The target was a helicase from Bacillota, possibly a single domain of it.

Target sequence: MPKNKLINFKDYSEDESLGLKTKFKNNIAAIETLKKIESEDRLATSEEQEILSKYSGWGGMAQAFDIRANGWSKEYTELRSLLTQEEYESARASTLNAHYTPKVVIDSIYKALNRFGFREGNILEPSMGIGHFFSRLPDSMSNSKLYGVELDDISGRISKQLYQNASIEIKGYEETTFSNNFFDVAIGNIPFGDYKVFDKDFNKNNFLIHDYFFA

Starting minibinder sequence: DRRDDRRNIIPIVFRFIDEDGERSEIAIYVEFNYDDEPPSLRVGVASSSDDDDPREVRIAAEEAAKNKNLSLEEALEAAVEAALALLARRRRR

Backbone model:
């Protein structure tokens, strides 16, 4: 019996030095690749996952959504032709969104989990974006079951192609129906506005956060 | 309250069943504040009000954080040490 080759992407590329035009081109290529895969009713190949993994979203790219921005008119036209109106409006609204999690931070978080004694179990990434935390999952934890939640439609669709073995829901976290104690681990980079929704539903034990500034 | 939402929170929550069969959990968090240039961060320890004395949480955090100029990795290691100390205190009850 041929194996169903479900592929979870590993080790995404991170380059803070990329200019906005290069990030724009990467986003366009990722969305084009996504829409092609979906129109052919199939899963992404490893090579297509490399392209998809470079989707970074639209943070800092307000110029691409401004018809009058000097030097960005080609990008504006590309967006209008590639995106549906709903996708375009969502992308434009997201140009103020926060930054991604540095790879070294993700790796340090997994080291912390290892020191807590975690080896395998149910892992939740709420507000996952395209799922950068899953790409860094250590081999020692590879038997874990991965669960993700993402509100943004394009990001969620990309994440499903990158983490084909994961259970990913494209919705607000408040619309999920997970049991309160299903997850052994929760990790993820959550915008503060979304954190209250996650905290209310996930941490019903009314945690008190005791801050100490280390930096 | 309309607030500039330039903060992100990375919770690291681990839940387990202890040797007495009771539910337990430990959490640390990282907060990025993008209002600062470069962005500032906070690393903290979260505790349940039912399981931990807030004074003991503060003492554990202060003992783990002996320097103010920690890198992000060093700050995370200090938070882990504080969280493990809290777990040890729970087991002595």
């Amino acid at each position: 019996m041929p194996k169903n080759k479900l592929i979870n992407f590993k080790d995404y590329s991170e380059d803070e030095s990329l200019g906005l035009k290069t990030k724009f081109k990467n986003n366009i290529a990722a969305i084009e690749t996504l829409k092609k895969i979906e129109s052919e009713d199939r899963l992404a190949t490893s090579e297509e996952q490399e392209i998809l993994s470079k989707y970074s979203g639209w943070g800092g790219m307000a110029q691409a959504f401004d018809i009058r921005a000097n030097g960005w008119s080609k990008e504006y036209t590309e967006l209008r032709s590639l995106l549906t109106q709903e996708e375009y409006e969502s992308a434009r609204a997201s140009t103020l969104n926060a930054h991604y999690t540095p790879k070294v931070v993700i790796d340090s978080i997994y080291k912390a989990l290892n020191r807590f004694g975690f080896r395998e179990g149910n892992i939740l990434e709420p507000s996952m974006g395209i799922g950068h935390f899953f790409s860094r999952l250590p081999d020692s934890m590879s038997n874990s079951k991965l669960y993700g939640v993402e509100l943004d439609d394009i990001s969620g669709r990309i994440s499903k192609q990158l983490y084909q073995n994961a259970s990913i829901e494209i919705k607000g976290y408040e619309e999920t129906t997970f049991s309160n104690n299903f997850f052994d681990v929760a990790i993820g980079n959550i915008p503060f506005g979304d954190y209250k929704v996650f905290d209310k539903d996930f941490n019903k034990n009314n945690f008190l956060i005791h801050d100490y500034f280390f930096a | 309250d309309r607030r500039d939402d330039r903060r992100n929170i990375i919770p690291i929550v681990f839940r387990f069943i202890d040797e007495d069969g009771e539910r337990s959990e430990i959490a640390i968090y990282v907060e990025f504040n993008y209002d600062d240039e470069p962005p500032s961060l906070r690393v903290g320890v979260a505790s349940s009000s039912d399981d931990d004395d807030p004074r003991e949480v503060r003492i554990a955090a202060e003992e783990a954080a002996k320097n103010k100029n920690l890198s992000l990795e060093e700050a995370l290691e200090a938070a882990v040490e504080a969280a493990l100390a809290l777990l040890a205190r729970r087991r002595r009850r």

Every structure and every effect on binding described here was computed, not measured.

## Design 1: position 81

Glu81Lys put the binder in a better class of predicted affinity. In the binder's second helix, the glutamate had only grazed target Arg115, and the lysine found no lasting partner. The binder shifted, however, bringing its Leu84 against target Arg115 and its Leu87 against target Phe116, so the benefit was probably indirect. This design became the parent.

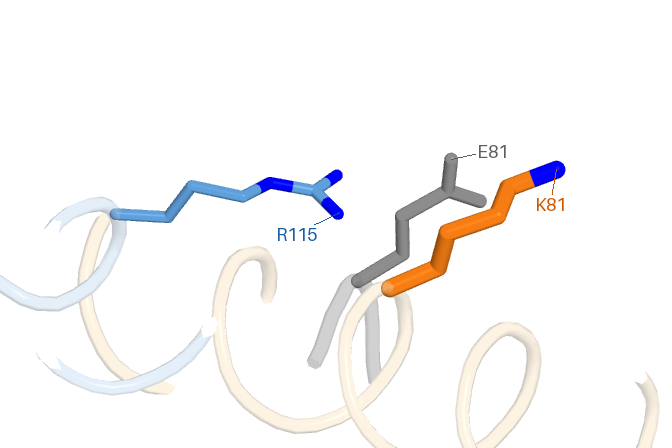
Glu81Lys near target Arg115, with the old side chain gray, the new one orange and the target's residues blue. These views use one predicted model apiece and draw its polar contacts as dashes; a bond that most other predictions lack is treated as absent in the text.

## Design 2: positions 12, 31 and 46

Ile12Ser/Glu31Ile/Ala46Ser meant a severe predicted impairment. On the binder's first strand, Ile12 had rested against target Ile109 and Leu113; serine reached only Ile109. The other two mutations added contact with target Phe213. Lost hydrophobic packing at position 12 was a plausible cause, though not isolated here.

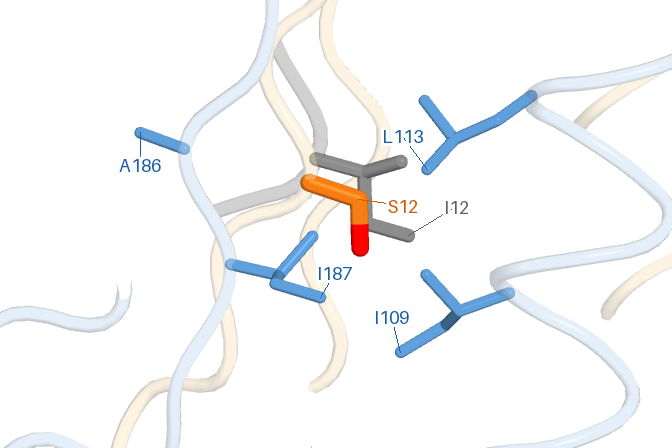
Ile12Ser beside target Ile109, Leu113, Ala186 and Ile187.

## Design 3: position 10

The Ile10Ser variant's affinity was estimated to be far below the parent's. This first-strand residue traded packing against target Asn189 for a hydrogen bond to the backbone of target Gly188, and the binder moved. Apparently the polar contact could not replace isoleucine's bulk.

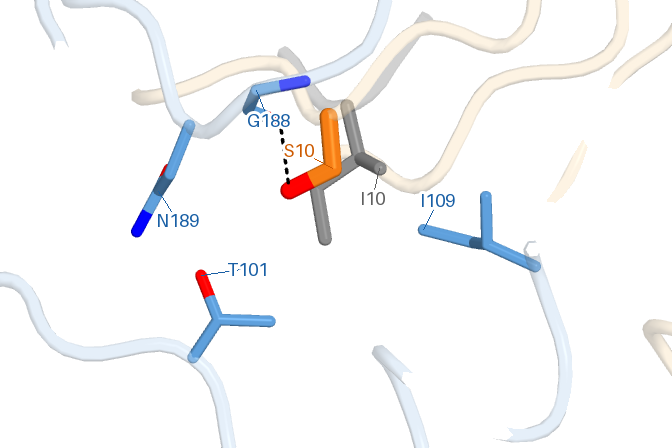
Ile10Ser among target Thr101, Ile109, Gly188 and Asn189.

## Design 4: position 13

After Val13Ile, predicted binding remained comparable. Both first-strand residues made a backbone hydrogen bond with target Ala186 and touched target Phe202. Isoleucine also reached target Phe198, to no evident benefit, and the parent kept valine.

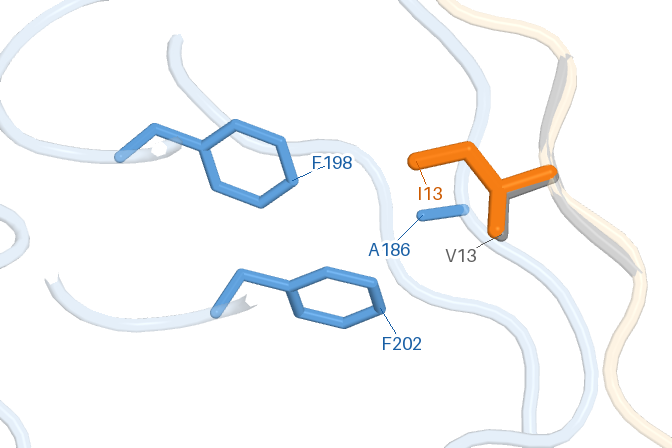
Val13Ile with target Ala186, Phe198 and Phe202.

## Design 5: positions 10, 26 and 44

In the Ile10Ser/Ile26Leu/Gly44Tyr variant, the binder's modelled hold was much weaker. The original residues had, respectively, contacted target Asn189, leaned on Phe116 and brushed Phe213. The variant could not be placed reliably, so its contacts were unknown. Ile10Ser, already damaging alone, may have been enough.

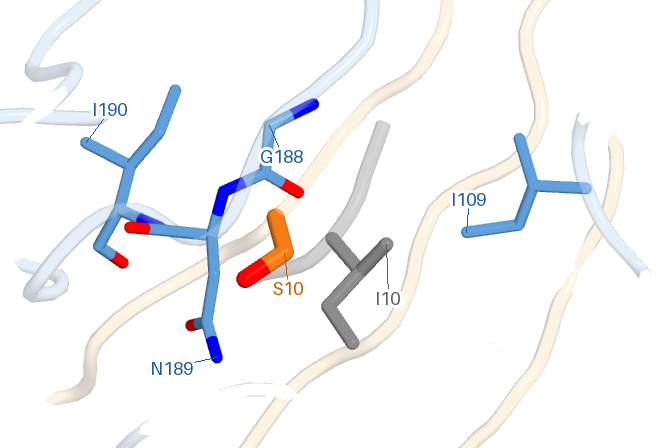
Ile10Ser, overlaid on the parent's pose, near target Ile109, Gly188, Asn189 and Ile190.

## Design 6: position 72

Leu72Lys behaved in the prediction as a badly compromised binder. The second-helix leucine had sat against target Val105, whereas lysine held no steady contact. The binder shifted, and its Ile12 lost target Leu113. Leaving a hydrophobic patch uncovered, with a charge nearby, was the likely cost.

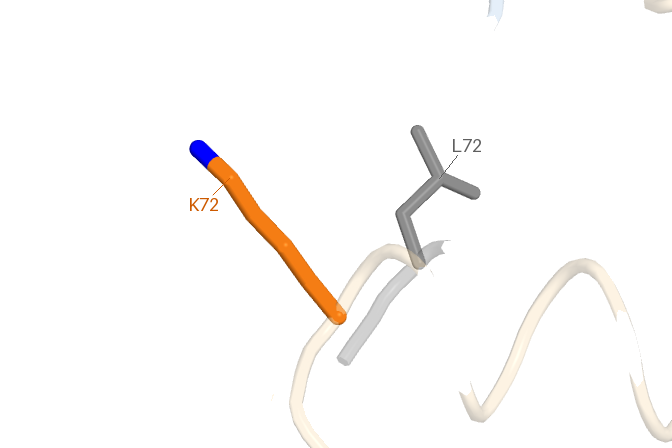
Leu72Lys, with the parent overlaid on the new pose and no target residue near enough to draw.

## Design 7: position 9

Ile9Val left the predicted affinity essentially unaltered. Valine preserved the first strand's backbone hydrogen bond with target Ile190 and its packing against target Phe192 and Tyr195, adding Phe214. Either branched side chain seemed to suit these aromatics; the parent kept isoleucine.

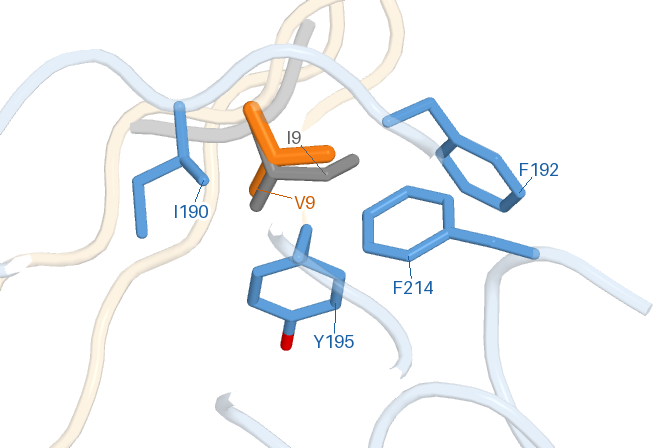
Ile9Val among target Ile190, Phe192, Tyr195 and Phe214.

## Design 8: positions 12, 34 and 55

Ile12Leu/Tyr34Lys/Arg55Glu brought a large predicted impairment. Binder Ile12 had contacted target Ile109 and Leu113, the binder's loop residue Tyr34 had met target His99, and its Arg55 had lacked a stable partner. No trustworthy arrangement emerged for the variant, so blame could not be apportioned.

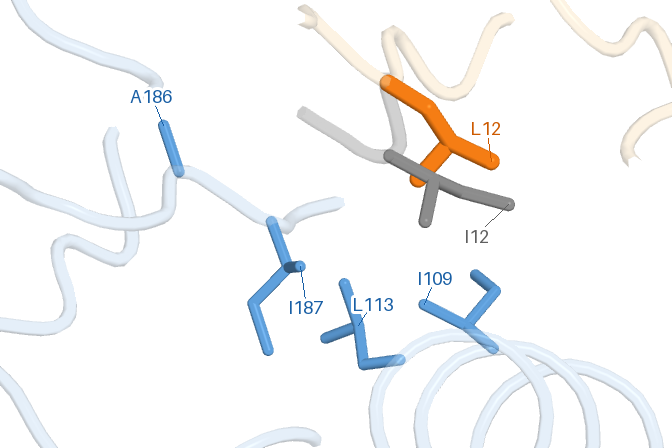
Ile12Leu with target Ile109, Leu113, Ala186 and Ile187.

## Design 9: positions 14, 72 and 76

The Phe14Tyr/Leu72Thr/Leu76Phe variant's affinity was estimated to be higher than the parent's. Binder Tyr14 retained phenylalanine's contacts with target Phe116, Gly117 and Phe118. In the second helix, Thr72 gave up target Val105, but Phe76 spanned target Val105, Ser108 and Ile109, where leucine had reached only Ser108. The binder also repositioned.

The larger ring may have taken over the hydrophobic patch, which would explain why losing Leu72 was tolerable this time, although no mutation was tested separately. All three were carried forward in the new parent.

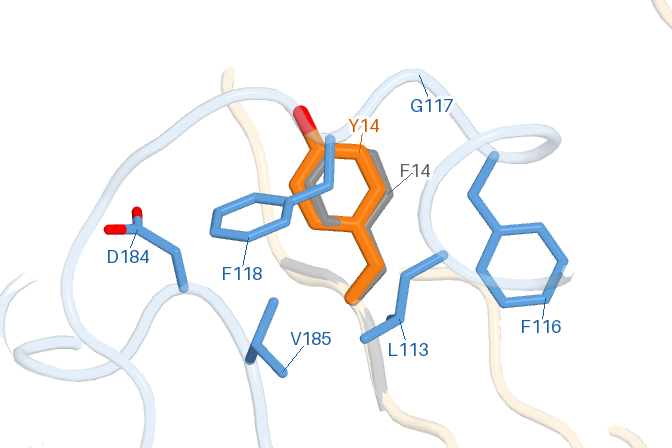
Phe14Tyr beside target Leu113, Phe116, Gly117 and Phe118.

## Design 10: position 6

After Arg6Val, computed binding deteriorated sharply. Neither residue in this binder loop engaged the target steadily, so local contacts offered no explanation. The pose did change, separating binder Ile10 from target Ile109 and binder Ile12 from target Ala112.

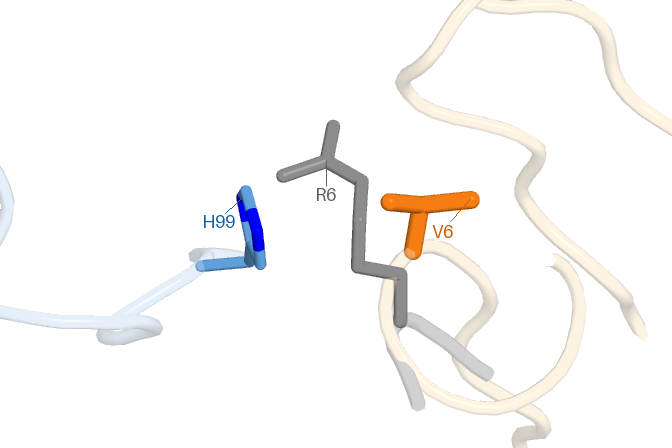
Arg6Val near target His99.

## Design 11: positions 31, 76 and 85

With Glu31Ala/Phe76Lys/Ala85Leu, the binder's predicted hold was far weaker. Where Phe76 had covered target Val105, Ser108 and Ile109, lysine merely skimmed target Tyr100, Pro102 and Val105. Binder position 31 switched from target Phe214 to Phe213, and Leu85 grazed target Arg115. Losing the ring plausibly mattered, but the accompanying mutations could have contributed.

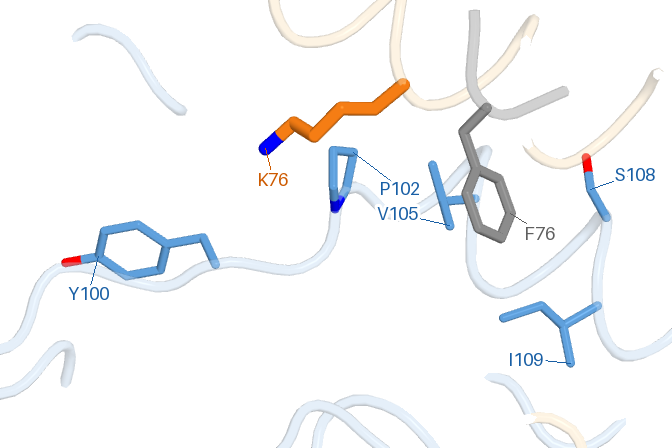
Phe76Lys with target Tyr100, Pro102, Val105, Ser108 and Ile109.

## Design 12: position 74

Glu74Gln behaved as a poorer binder in the prediction. This second-helix position had no lasting target contact before or after. The binder shifted and its first strand repacked, but why removing the charge should do that was unclear.

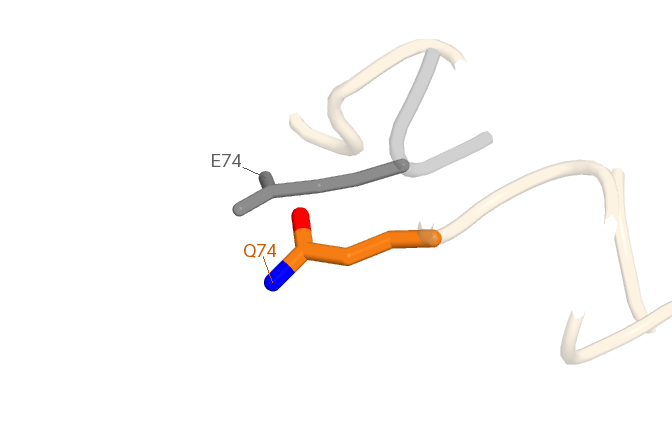
Glu74Gln, with the parent superimposed on the new pose and no target residue within drawing distance.

## Design 13: position 54

Pro54Gln dropped the binder into a much lower class of predicted affinity. Neither residue, in the binder's first helix, touched the target consistently, although binder Ile12 lost target Ala112. Proline's rigidity may have supported the fold; the contacts did not settle it.

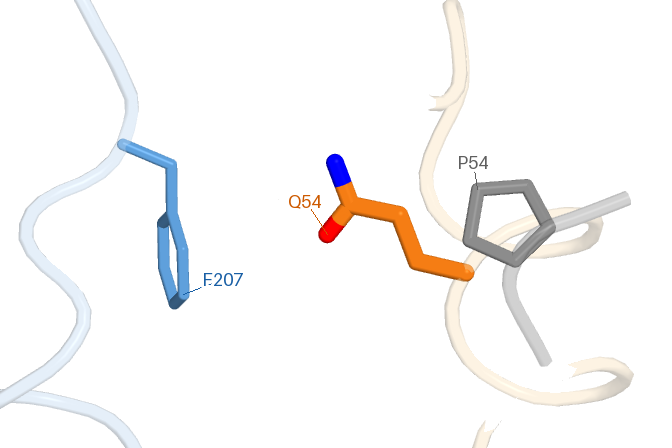
Pro54Gln near target Phe207.

## Design 14: position 12

Ile12Met amounted to a major predicted impairment. Methionine kept target Ile109 and Leu113, lost Ala112, and reached Phe116 and Ile187. The binder moved, and its Ile10 and Pro11 lost packing partners. The longer, flexible side chain probably seated the strand less well than isoleucine, whose branch near the backbone favors strands.

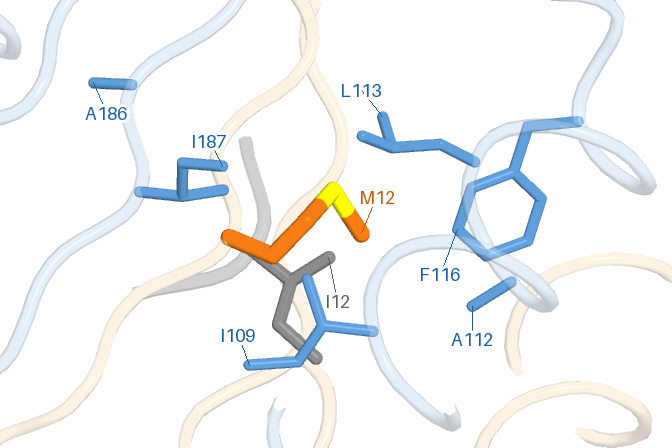
Ile12Met among target Ile109, Ala112, Leu113, Phe116 and Ile187.

## Design 15: position 23

The Arg23Glu variant's affinity was estimated to be lower than the parent's. On the binder's second strand, arginine had lain against target Asn181, and glutamate hydrogen-bonded to it instead. Perhaps the lost packing or reversed charge outweighed that bond.

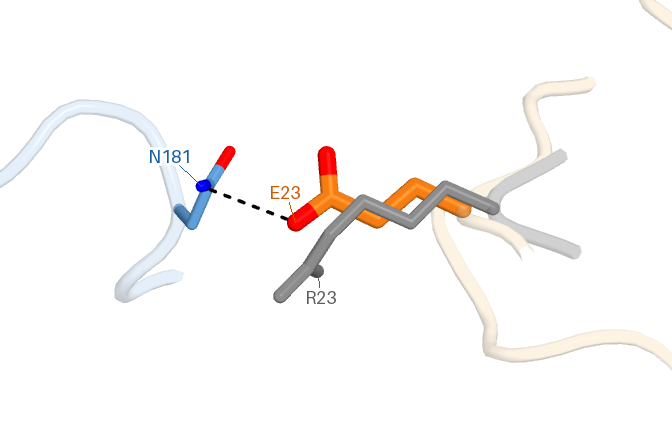
Arg23Glu beside target Asn181.

## Design 16: position 7

After Arg7Thr, modelled binding deteriorated greatly. Yet threonine kept both the backbone hydrogen bond and the packing with target Phe192. Further along the first strand, Pro11 lost target Gly188, which hardly explained so large a drop.

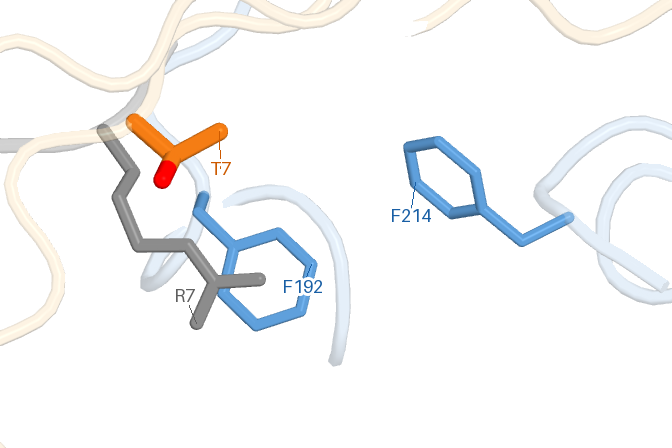
Arg7Thr with target Phe192 and Phe214.

## Design 17: positions 3, 14 and 44

In the Arg3His/Tyr14Arg/Gly44Val variant, the expected hold was much weaker, and no dependable pose emerged. Binder Tyr14 had covered target Phe116, Gly117 and Phe118, binder Gly44 had brushed target Phe213 and Phe214, and binder Arg3 had lacked a steady partner. Either a charge against aromatics or crowding at position 44 might have been responsible.

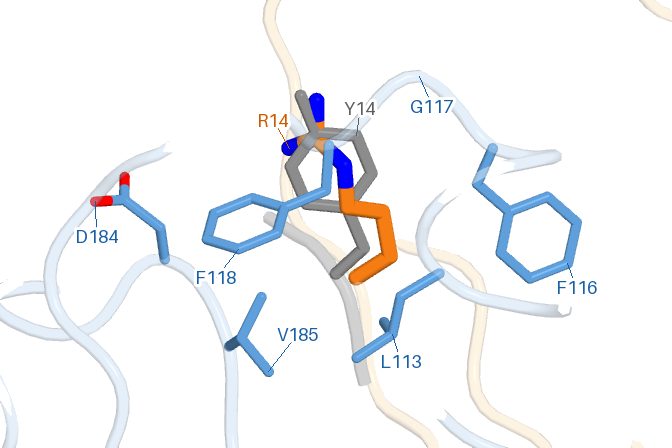
Tyr14Arg near target Leu113, Phe116, Gly117 and Phe118.

## What the predictions favored

The best was design 9, carrying Phe14Tyr/Leu72Thr/Leu76Phe/Glu81Lys, with a confidently modelled interface and far better predicted binding than the start.

Final sequence: DRRDDRRNIIPIVYRFIDEDGERSEIAIYVEFNYDDEPPSLRVGVASSSDDDDPREVRIAAEEAAKNKNLSTEEAFEAAVKAALALLARRRRR

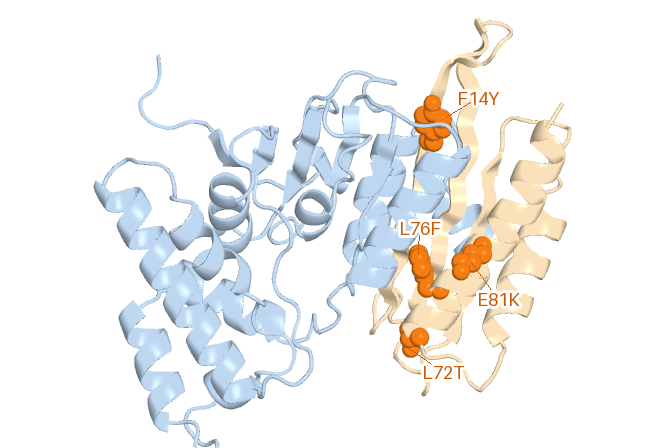
The final complex, with the target pale blue, the binder pale orange and side chains that differ from the start as orange spheres.

The predictions favored a binder whose first strand paired with the target's backbone, binder positions 7, 9, 13 and 15 bonding to target Phe192, Ile190, Ala186 and Asp184. Along that strand they preferred arginine at 7 and isoleucine at 10 and 12, and accepted isoleucine or valine at 9 and 13. An aromatic residue at 14 covered target Phe116 through Phe118.

On the binder's second helix, they favored hydrophobic cover for target Val105, from Leu72 or, in the best design, Phe76. Lysine was preferred to glutamate at 81, with Leu84 resting against target Ala112, Arg115 and Phe116.

They argued against serine at binder position 10, methionine at 12, glutamate at 23 and lysine facing the target's Val105 patch. They also favored keeping binder Arg6, Pro54 and Glu74: a residue without steady target contacts was not necessarily free to change.